Student: Which surface of the target does this minibinder cover? The target is a bacterial response regulator receiver protein.

Target sequence: MINIQLVDDDPAILAALKRVVHDEDWTVDTYTDPQEALGALSIKSYAVIVSDLHMPQLDGITYLQFSKQLQPHAIRLLLSAHGDRDSLTKAINQAGIYRFVSKPWDSYELLSALRTSVELYQLQSERRLLLDELQQQKNIIAQHQNEWQQLHKKHPTLLEVLRDDDGNILLGEEK

Starting binder: SGITPENYAELAILSADVRRAQRVLAAGNNDPDTSDEEQRRYKQDFARHAMDLFRLMAEIEDELAQ

Tutor: It covers a mostly helical patch. One target helix presents Q35, E36, L38, G39, A40, S42 and I43, another presents F66, Q69 and L70, and loops add D33 and L58. The binder meets it mainly with helix 2, while helix 1 reaches the area around S42 and I43. Every structure and outcome here is a model's prediction, and none is a laboratory measurement.

Student: Take the starting binder as the reference, to be replaced whenever a mutant beats it. What does L25I do in helix 1?

Tutor: L25I ranks far worse. The binder's L25 rests against target G39 and I43, and with isoleucine the model cannot place the binder reliably. The two side chains are the same size, but isoleucine branches next to the backbone, so shape probably matters here as well as hydrophobicity.

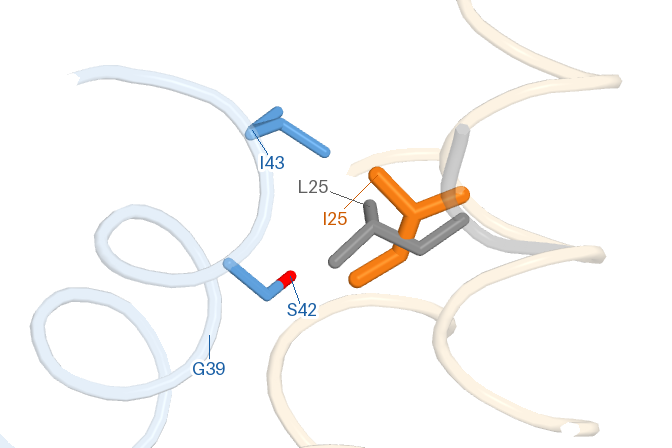
L25I is overlaid on the reference pose near target G39, S42 and I43, with the old side chain gray, the new one orange and target residues blue. Only one of the repeated predictions is pictured each time, with dashes for its possible hydrogen bonds; only those that persist from model to model count as bonds in the text.

Student: What about R40H with F54Y, both in helix 2?

Tutor: That pair comes out far behind in the prediction. In the reference, R40 forms a salt bridge with target E36, and F54 lies against target F66, Q69 and L70. The mutant has no dependable pose. Histidine is shorter and mostly uncharged, while tyrosine brings a hydroxyl to a largely nonpolar patch, so either could be responsible.

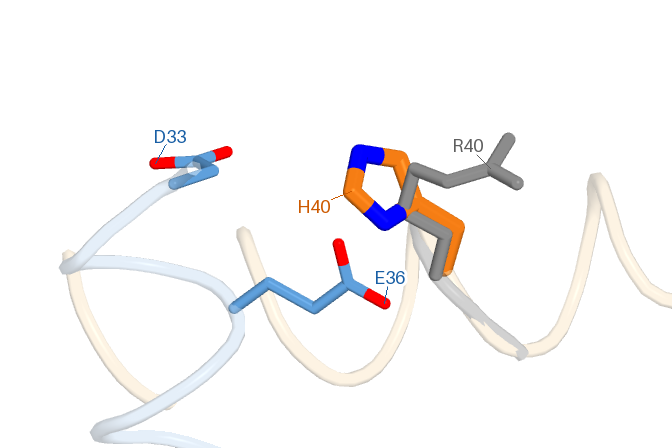
R40H is laid onto the reference pose beside target D33 and E36.

Student: And A47T with R48N, midway along that helix?

Tutor: This mutant ranks worse. A47 sits against target Q35 and L38, whereas R48 only grazes Q35. After the substitutions, the binder's placement is uncertain. Threonine may crowd a spot where the helices run close, though its effect cannot be separated from the asparagine's.

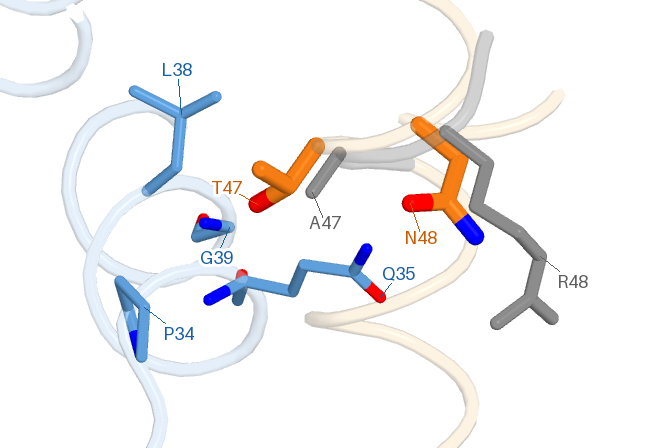
A47T and R48N appear on the reference pose with target P34, Q35, L38 and G39.

Student: How does K43H with M57F fare?

Tutor: It is much less likely to bind, by the model. K43 stretches across target E36, G39 and A40, while M57 just brushes target Q69. No clear arrangement emerges for the mutant. A short, rigid histidine may not cover the surface that a flexible lysine does, but the phenylalanine could contribute too.

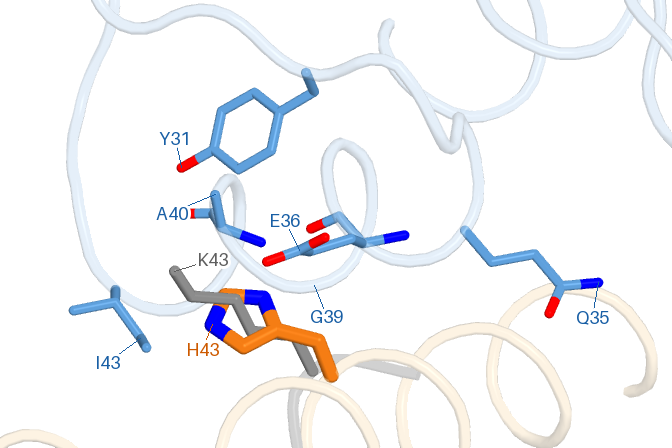
K43H is shown among target Y31, Q35, E36, G39, A40 and I43.

Student: What happens with A58F, toward the end of helix 2?

Tutor: A58F ranks far better and becomes the reference. The alanine makes no consistent contact, but phenylalanine reaches target F66 and Q69. Its ring plausibly extends the nonpolar cluster around the binder's F54, one helical turn away. As the only substitution, it accounts for the gain.

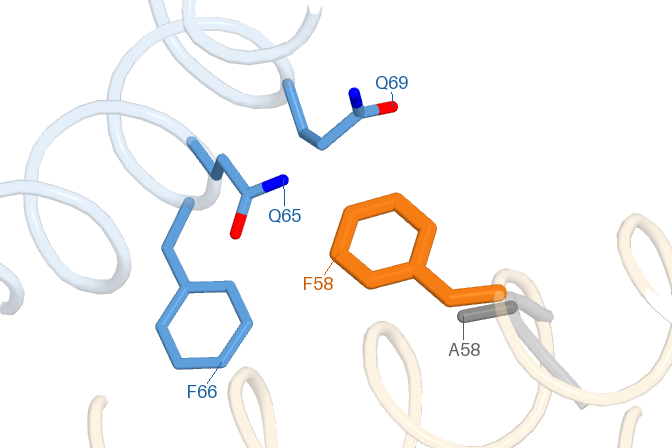
A58F is shown with target Q65, F66 and Q69.

Student: With F58 in place, what do R40N and F46I do?

Tutor: Together they are predicted to be very harmful. R40 pairs with target E36 in the reference, and F46 covers target G39, S42 and L70. The mutant finds no convincing placement. Asparagine lacks the charge for a salt bridge, and isoleucine lacks a broad ring to lay over glycine. Either loss might explain the result.

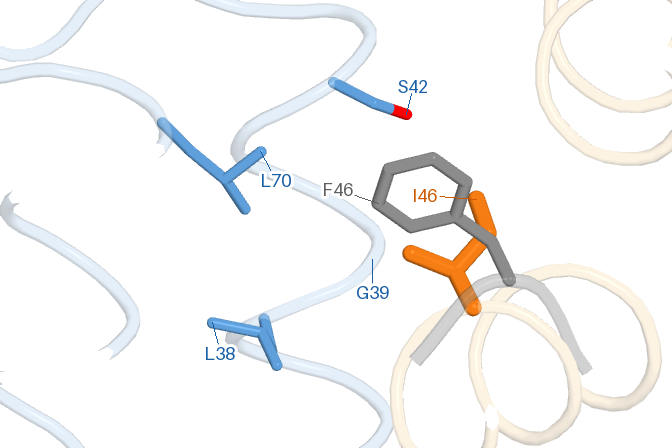
F46I is superimposed on the reference pose near target L38, G39, S42 and L70.

Student: What about N7Q in helix 1 with Q44R in helix 2?

Tutor: This mutant comes out ahead in the prediction, and both substitutions join the reference. Q44 hydrogen bonds to target D33, whereas R44 lies against target E36 and forms a salt bridge with it. Position 7 has no lasting contact before or after. A positive charge at this acidic edge is the likelier explanation, though no mutant isolates it.

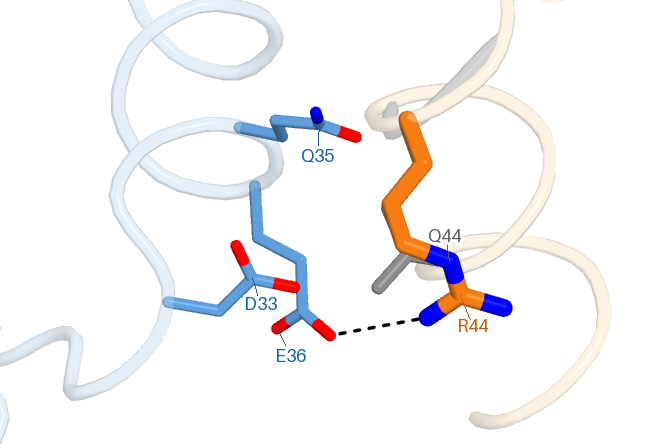
Q44R is shown beside target D33, Q35 and E36.

Student: How does A47L compare with that reference?

Tutor: It ranks far worse. Alanine's methyl group tucks against target Q35 and L38, and with leucine the model settles on no reliable pose. As with the earlier threonine mutant, this suggests little room for a larger side chain.

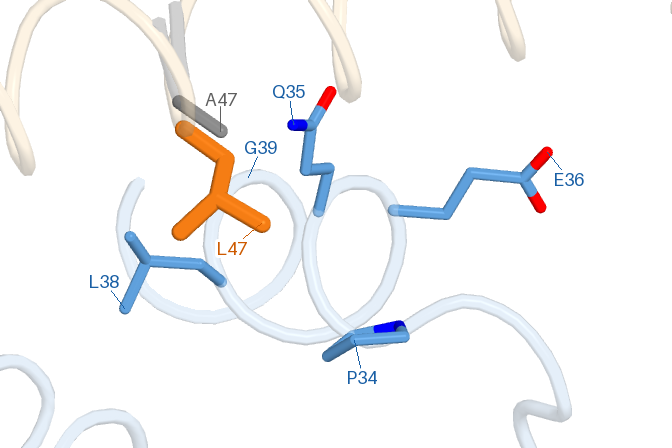
A47L is placed on the reference pose among target P34, Q35, E36, L38 and G39.

Student: And F46K with F54I?

Tutor: The prediction puts that mutant far behind. F46 normally meets target G39, S42 and L70, and F54 meets F66, Q69 and L70. Now the binder is modelled elsewhere, with K46 forming a salt bridge to target E133 and I54 touching target L130 and L131. Removing both rings probably undermines the original interface, and new contacts alone do not signal a better design.

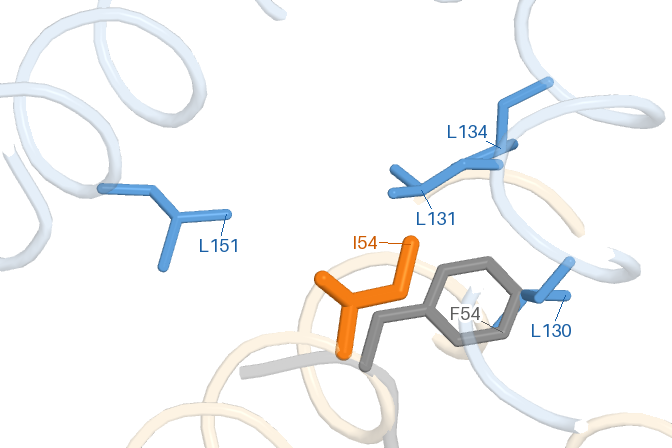
F54I is shown near target L130, L131, L134 and L151, with the old binder laid onto the new pose.

Student: What if A47L is combined with M51F?

Tutor: By the model, the combination is far less likely to bind. A47 and M51 both touch target Q35 and L38, and M51 also reaches target L58 and F66. The mutant cannot be placed with confidence. Since A47L is already harmful alone, this says little about the phenylalanine.

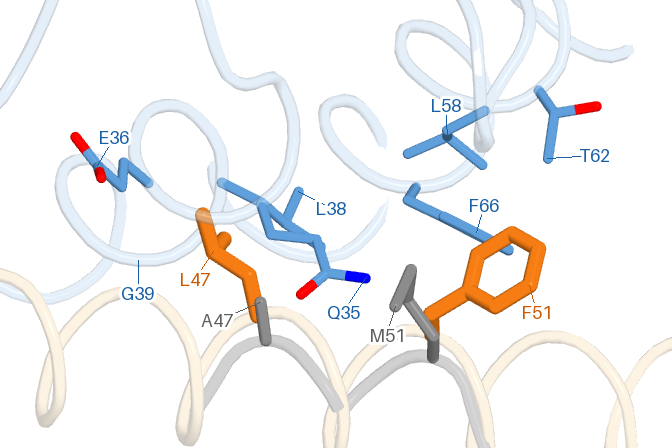
M51F and A47L are overlaid on the reference pose near target Q35, L38, L58 and F66.

Student: Back in helix 1, what does L25M do?

Tutor: L25M ranks much worse. Leucine touches target G39 and I43, but methionine keeps only I43. The binder also loses Q22's hydrogen bond to the backbone of target S42, and K43's contact with target E36. Taken with L25I, this suggests that leucine's particular shape helps seat the neighboring residues.

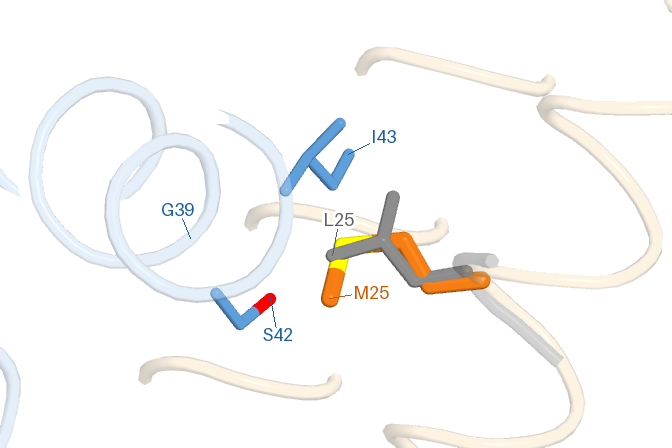
L25M is shown against target G39, S42 and I43.

Student: How about K43L with R44Y?

Tutor: These come out well behind in the prediction. In the reference, K43 spans target E36, G39 and A40, and R44 makes its salt bridge to E36. The mutant's pose is unresolved. Losing both positive charges beside an acidic residue is a plausible cause, although the new shapes may also fit poorly.

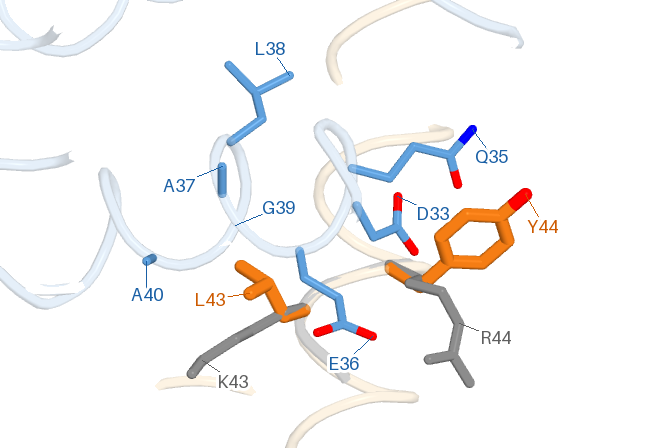
K43L and R44Y are laid onto the reference pose near target D33, E36, G39 and A40.

Student: What do F54W and F58M do together?

Tutor: They are predicted to be strongly harmful. F54 contacts target F66, Q69 and L70, while F58 in this reference contacts Q65, F66 and Q69. The model offers no trustworthy arrangement for the mutant. Tryptophan may be too bulky, and methionine gives up a flat aromatic face, but their effects are not separated.

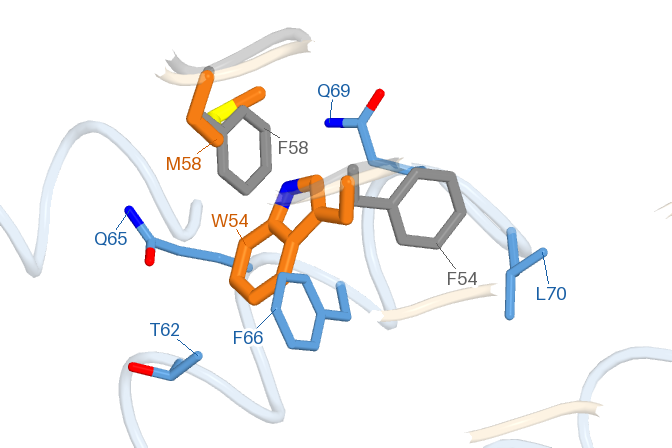
F54W and F58M appear on the reference pose with target T62, Q65, F66, Q69 and L70.

Student: And K43M with M51R?

Tutor: That mutant ranks far worse. M43 keeps the lysine's contacts with target E36, G39 and A40, though without its charge. R51 retains target F66 but loses Q35, L38 and L58. Elsewhere, the binder's F46 gains target L38, and its R55 loses contact with target F66. Arginine in a mostly hydrophobic site looks costly, yet position 43 may share the blame.

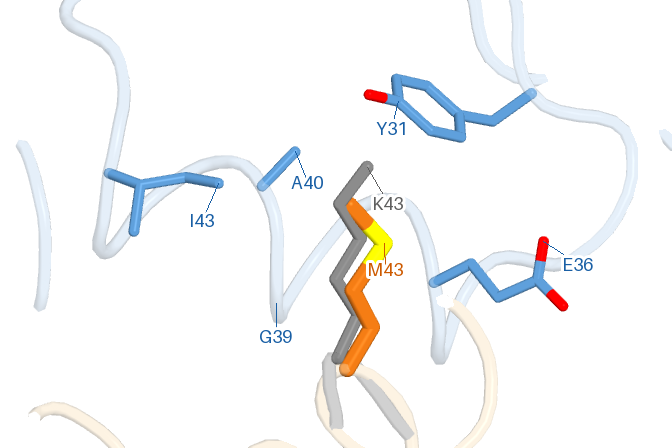
K43M is shown with target Y31, E36, G39, A40 and I43.

Student: What does M51F do on its own?

Tutor: It makes binding much less likely, by the model. M51 fits among target Q35, L38, L58 and F66, whereas F51 meets target E147 and L151 in a different pose. Hydrophobicity seems insufficient here, and the original site may need methionine's slim, flexible chain.

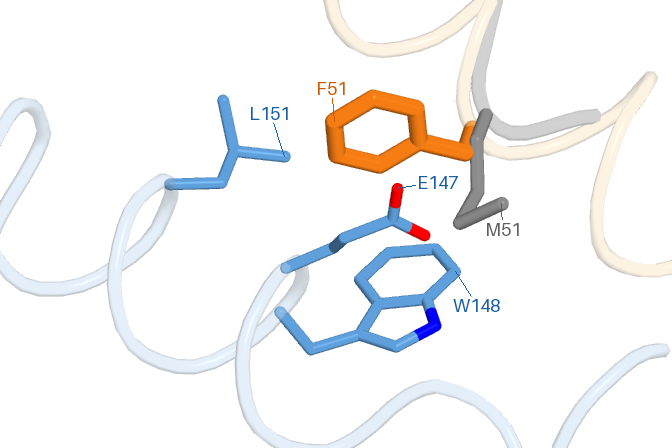
M51F is shown near target E147, W148 and L151, with the old binder laid onto the new pose.

Student: What about Q39M with Y42L, early in helix 2?

Tutor: This pair ranks better and is carried into the reference. Binder position 39 only skims target I43, as glutamine or methionine, and position 42 has no persistent target contact in either form. The contacts do not explain the gain. Methionine and leucine both favor helices, so they might steady the binder itself.

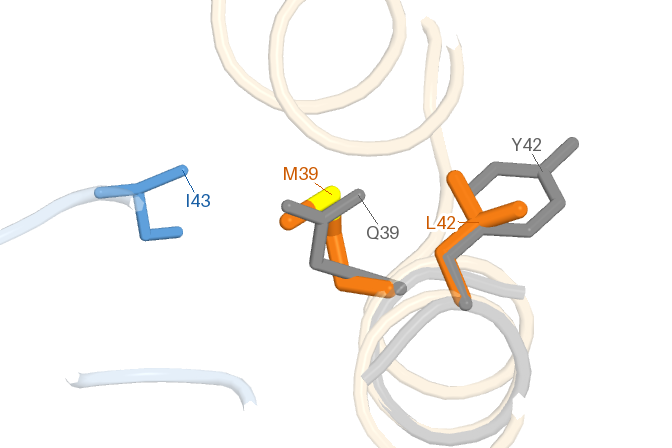
Q39M and Y42L are shown with target I43.

Student: Which design is best overall?

Tutor: The one carrying N7Q, Q39M, Y42L, Q44R and A58F. It ranks far better than the start, and its interface is predicted with confidence.

Its sequence: SGITPEQYAELAILSADVRRAQRVLAAGNNDPDTSDEEMRRLKRDFARHAMDLFRLMFEIEDELAQ

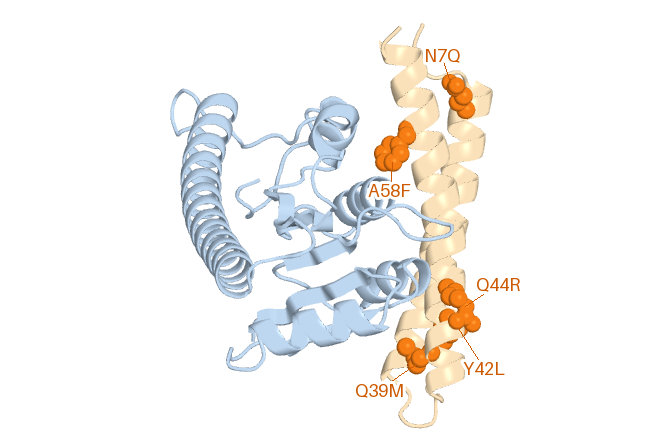
The whole final complex shows the target in pale blue and the binder in pale orange, with side chains that differ from the start as orange spheres.

Student: So what does this target want from a binder?

Tutor: The predictions favor a closely fitted hydrophobic face on helix 2. Phenylalanines at binder positions 46, 54 and 58 cover the target from G39 across to F66, Q69 and L70, with the clearest evidence for F58. Between them, the model prefers a small alanine at 47 and a flexible, nonpolar methionine at 51. On helix 1, it favors leucine at 25 against target G39 and I43, flanked by the binder's polar Q22 and N29. Near target E36, it favors long, positive side chains at 40, 43 and 44, although that evidence comes from paired substitutions.

The predictions argue against enlarging position 47, putting phenylalanine at 51, or swapping L25 for isoleucine or methionine. More tentatively, they also disfavor a charge at 51, replacing the interface phenylalanines, or removing the positive charges that face target E36.